Engineer: The target is biotin--[biotin carboxyl-carrier protein] ligase from Sphingomonadales, or possibly one domain of it: MILTLPEVGSTNDWLRENASQFPDGQWVRAERQTSGRGRLGRQWQMPEGNLAMSGLIRPQPGEGNPAELGFVAALALHDVMAGLTDTARLQLKWPNDVLLDGAKLSGILLEREGDQLVLGIGVNIVAAPKLPDRATISLADLGLVIAAADFAERLAASFAARRAEWRAGGFAATRAEWLARAHPIGTPLWASQQEGRVAGRFAGLDPDGALRLDGEDGRVHVIHAGDVWGAPPAIGPTNGERG

The starting design is a 72-residue minibinder: MRVDLDEFLERFAEAHPEARELARENGFEGEFNEMFYGVFAAEAGGDGIPEDKVEQYLDEMASFIRILAASR

How does it sit on the target?

Analyst: It finds no settled position, so no contacts can be assigned. Every structure and outcome here is a prediction, not a measurement.

Engineer: The first design combines V39I in binder helix 3 with E60K in helix 4. Which way would binding move?

Analyst: Downward, by prediction. The design remains unplaced, so I can't separate the larger side chain from the charge reversal.

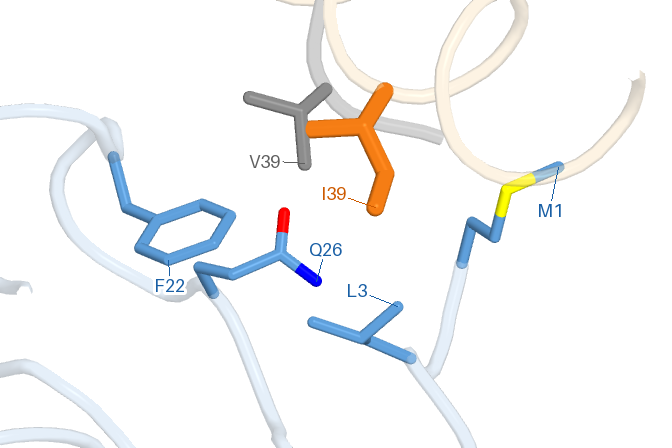
V39I near target M1, L3, F22 and Q26, with the old binder laid onto the new pose; close-ups show old side chains gray, new ones orange and target residues blue. These views use one predicted model apiece and draw its polar contacts as dashes; the description keeps to bonds found in a majority of the models.

Engineer: How would R66H, in helix 4, alter the interaction?

Analyst: It is predicted to weaken it. Histidine is shorter and mostly uncharged, but without a reliable pose the cause is unclear.

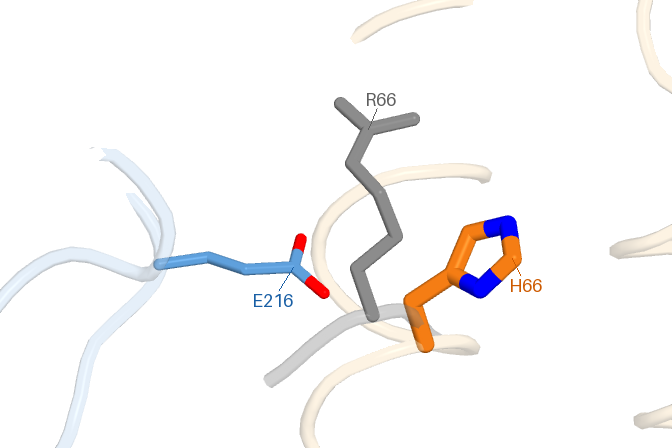
R66H beside target E216.

Engineer: Do A42T in helix 3 and E60A in helix 4 leave binding unchanged?

Analyst: Yes, about the same in the prediction, and still unplaced. The start remains the parent sequence.

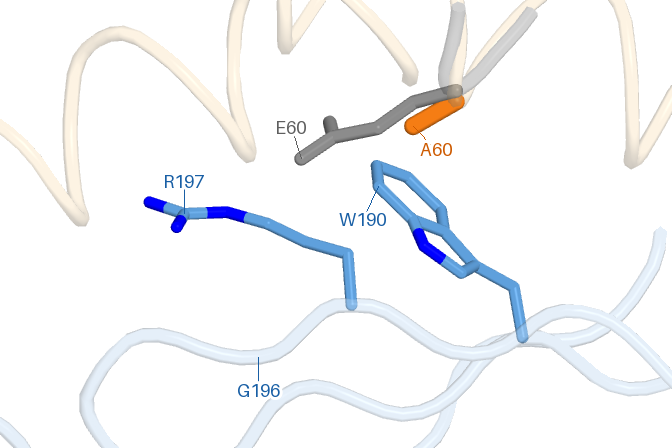
E60A with target W190, G196 and R197.

Engineer: Characterise the effect of Q56F with E60A, both in helix 4.

Analyst: Unfavourable: predicted binding suffers. E60A also appears in the neutral pair, which casts suspicion on the phenylalanine without isolating it.

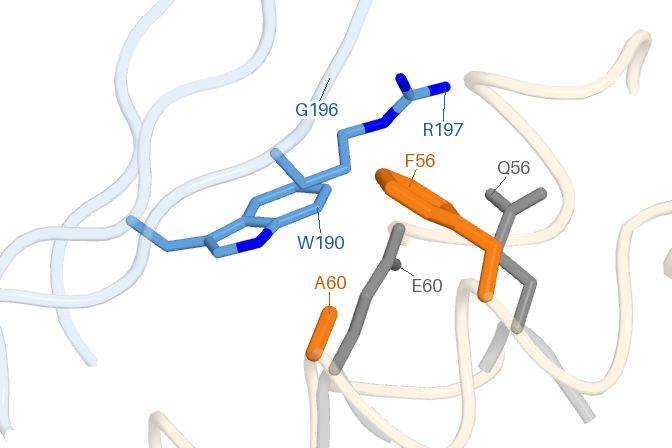
E60A and Q56F with target W190, G196 and R197.

Engineer: Should E31Y in helix 3 with F64T in helix 4 be avoided?

Analyst: Yes, computed binding drops. One aromatic ring arrives and another goes, with no dependable pose to show which matters.

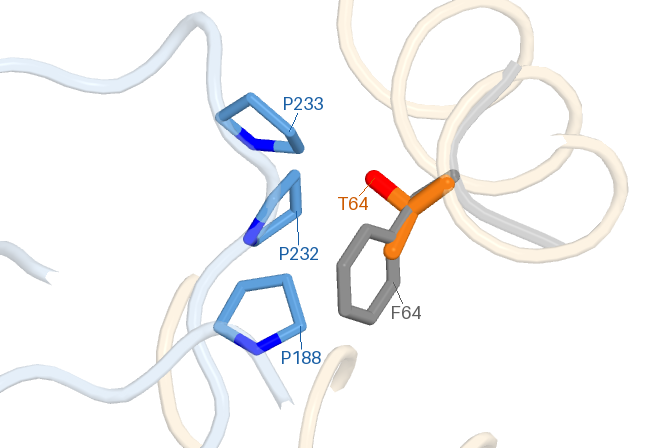
F64T near target P188, P232 and P233, with the old binder laid onto the new pose.

Engineer: Where would E34H and E43Q, both in helix 3, move binding?

Analyst: Downward, as modelled. Two negative charges disappear, but there are still no trustworthy contacts to explain the decline.

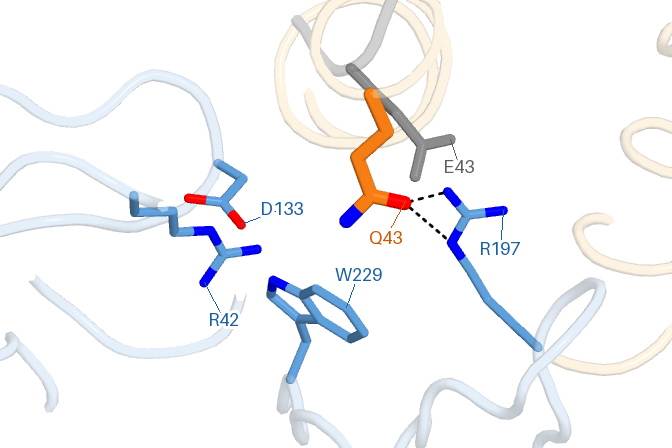
E43Q with target R42, D133, R197 and W229.

Engineer: How would F64V alone affect the interaction?

Analyst: It is expected to weaken it. The pose stays uncertain, though both designs that shrink binder F64 fare worse, suggesting its ring is useful.

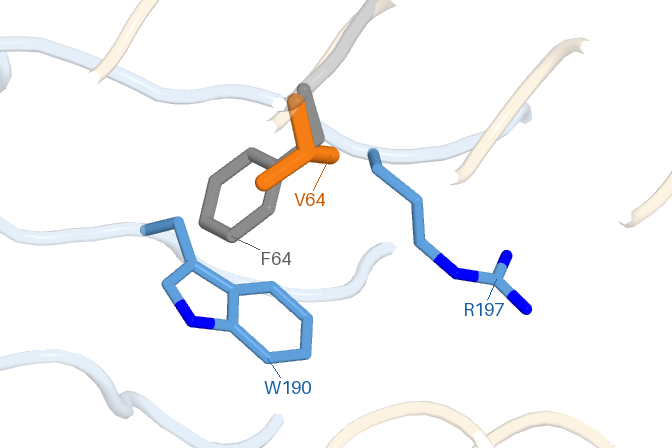
F64V near target W190 and R197, with the old binder laid onto the new pose.

Engineer: Binder Q56, in helix 4, has no assigned partner. Does Q56R leave binding unchanged?

Analyst: No, predicted binding rises greatly, and this becomes the parent sequence. The binder now settles with helices 3 and 4 against the target's strands and loops. Oddly, binder R56 lies near target R197, a like charge, so its contacts don't explain the gain.

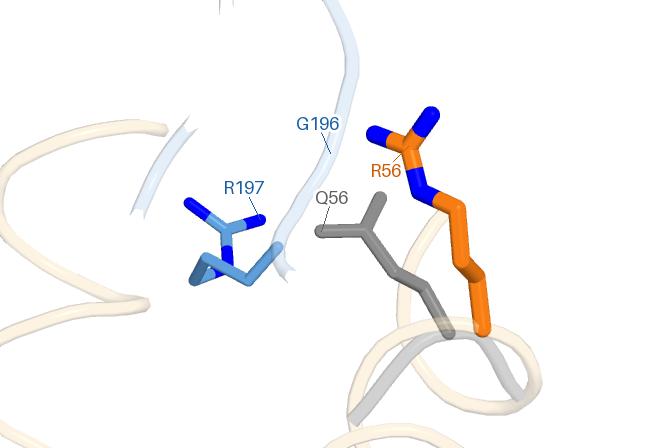
Q56R with target G196 and R197.

Engineer: Binder V39 rests against target D133, W190, R197 and W229. Characterise V39G.

Analyst: Very unfavourable: predicted binding falls sharply. The glycine makes only a backbone hydrogen bond to target R197. Binder M35 and L68 pick up target R134 and A231 respectively, but binder E31 loses target P232, M35 loses target W229, and E60 loses its salt bridge to target R197. Valine probably fills a space by the tryptophans and holds the helix in register.

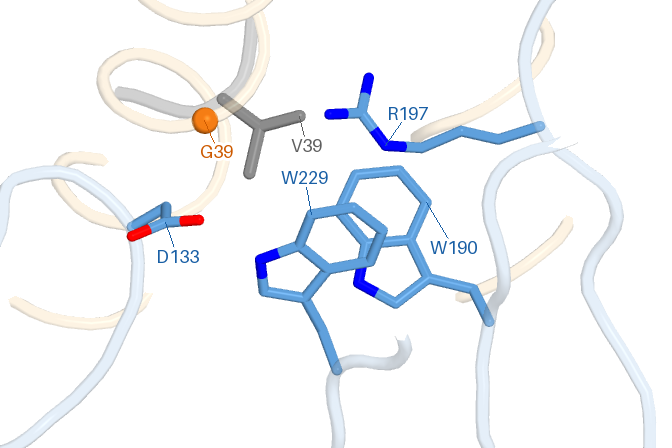
V39G with target D133, W190, R197 and W229.

Engineer: Binder I67, in helix 4, lies against target P188, A199, G200 and E216. Should I67Y be avoided?

Analyst: Yes, modelled binding drops steeply and the pose becomes uncertain. Tyrosine is probably too bulky for such a close fit against small residues.

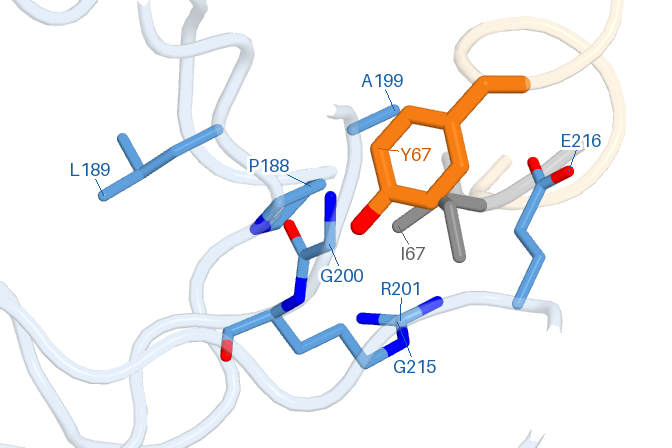
I67Y with target P188, A199, G200 and E216.

Engineer: Now pair I67Y with A70G, where the binder's alanine just grazes target R201. Which way does binding go?

Analyst: Far downward from the parent sequence, by prediction, again without a settled pose. Trimming a residue one turn away apparently doesn't make room for the ring.

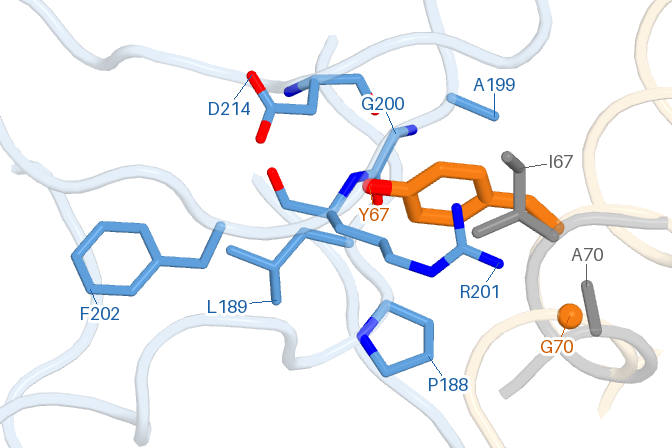
I67Y and A70G with target P188, A199, G200 and R201, the variant laid onto the earlier design's pose.

Engineer: Binder E34 only brushes target P132, and I67 covers that patch by target A199. How would E34R with I67V alter the interaction?

Analyst: They are predicted to strengthen it, and both enter the parent sequence. Binder R34 still only brushes target P132, while V67 keeps all four of isoleucine's partners. A compact branched side chain seems sufficient there, but the contacts don't reveal which change helps.

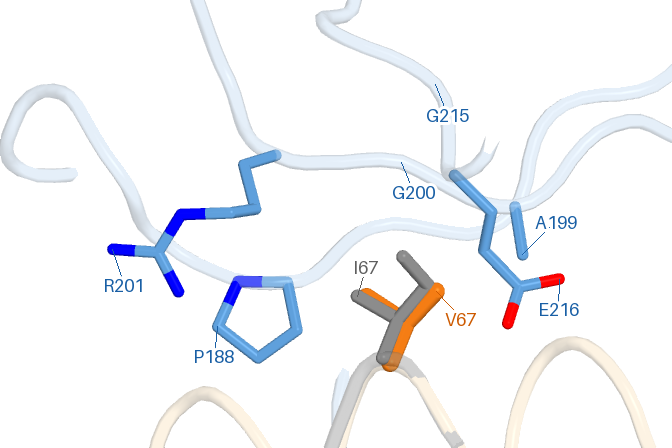
I67V with target P188, A199, G200 and E216.

Engineer: Binder M35, in helix 3, nestles against target W190, W229 and P232. Does M35A leave binding unchanged?

Analyst: No, computed binding goes down a long way. Alanine touches target P232 and P233 but neither tryptophan. Binder E31, F32 and V39 also lose target P232, A231 and R197, respectively. Methionine's long, flexible side chain likely anchors this stretch.

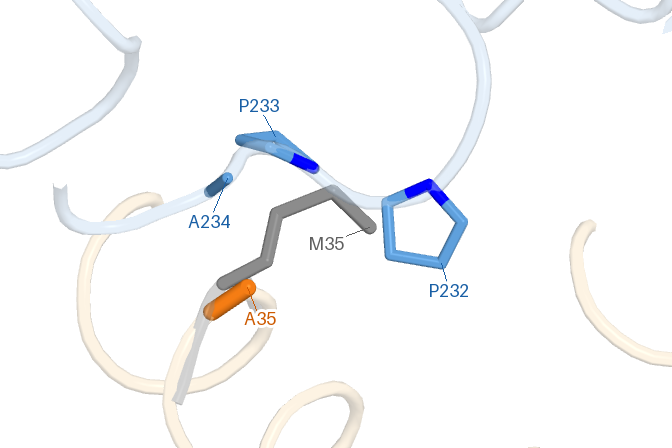
M35A near target P232, P233 and A234, with the old binder laid onto the new pose.

Engineer: In binder helix 3, G30 has no regular partner and E31 leans on target P232. Characterise G30E with E31D.

Analyst: Unfavourable: predicted binding suffers. Binder E30 finds no lasting contact and D31 still meets target P232, but V39 loses target R197. Aspartate is shorter and less suited to helices, which might shift the fit, though neither change is isolated.

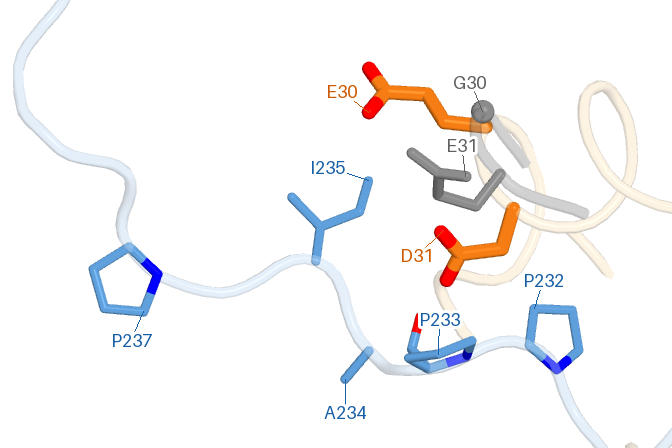
E31D and G30E with target P232, P233, A234 and I235.

Engineer: Should G30E with A42E be avoided? Neither original binder residue touches the target consistently.

Analyst: No, the pair boosts predicted binding and joins the parent sequence. Binder E42 forms a salt bridge with target R42 and rests on target P132, despite the like charge of target D133 nearby. Binder E30 still has no partner. The bridge is a plausible cause, but replacing glycine could also steady the helix.

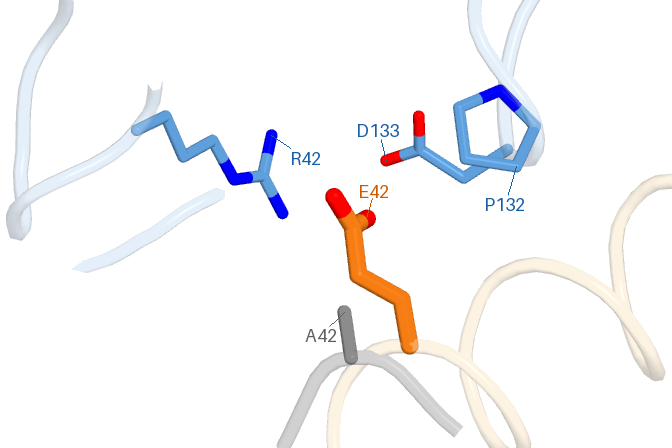
A42E with target R42, P132 and D133.

Engineer: Binder S63, in helix 4, hydrogen-bonds to target E216. Where would S63F move binding?

Analyst: Sharply downward in the prediction, with no reliable pose left. Phenylalanine cannot make that bond and probably crowds the acidic side chain.

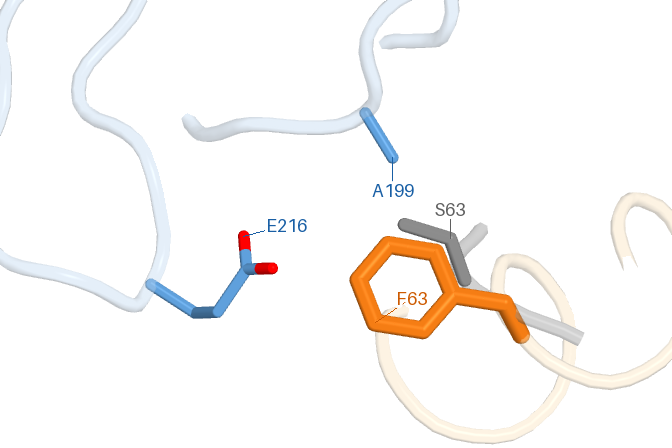
S63F with target A199 and E216.

Engineer: Binder E43 forms a salt bridge with target R197, and binder S71 sits against target P188. How would E43W with S71W alter the interaction?

Analyst: They are predicted to weaken it greatly, and the binder no longer settles. Losing the charge pair, crowding the proline, or both could be responsible.

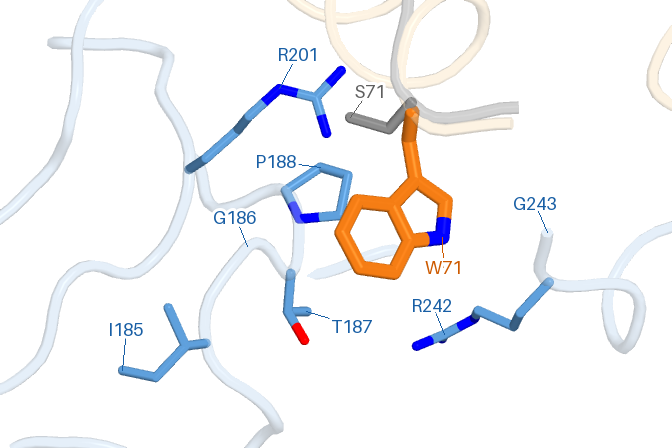
S71W with target G186, T187, P188 and R201.

Engineer: Which design comes out best overall?

Analyst: The one carrying G30E, E34R, A42E, Q56R and I67V, with a confidently modelled interface and far better predicted binding than the start: MRVDLDEFLERFAEAHPEARELARENGFEEEFNRMFYGVFAEEAGGDGIPEDKVERYLDEMASFIRVLAASR

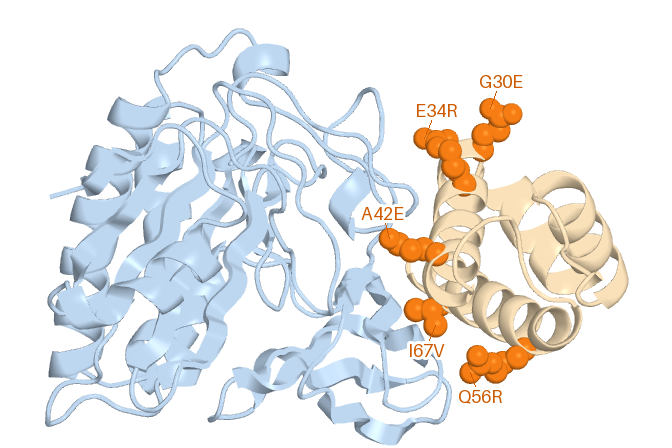
The final complex, target pale blue and binder pale orange, with side chains that differ from the start as orange spheres.

Engineer: What does this target want from a binder?

Analyst: The predictions favor two helices laying nonpolar side chains across the target's tryptophans and prolines. From binder helix 3, a long M35 and a branched V39 meet target W229, while V39, F36 and F40 cover target W190, and E31 and F32 meet target P232. From helix 4, aromatic F64 spans target P188 to W190, and compact V67 fits over target A199 and G200, with L68 and S71 against target P188. Several of these roles rest on the modelled pose alone.

Around that core, they favor complementary polar groups: binder E42 for target R42, binder E43 and E60 for target R197, and binder S63 and R66 for target E216. Arginine at binder position 56 brings the decisive predicted gain, although its contacts don't say why. They argue against cutting back binder M35, V39 or F64, against large rings at binder positions 63 and 67, and against tryptophans at 43 and 71 together.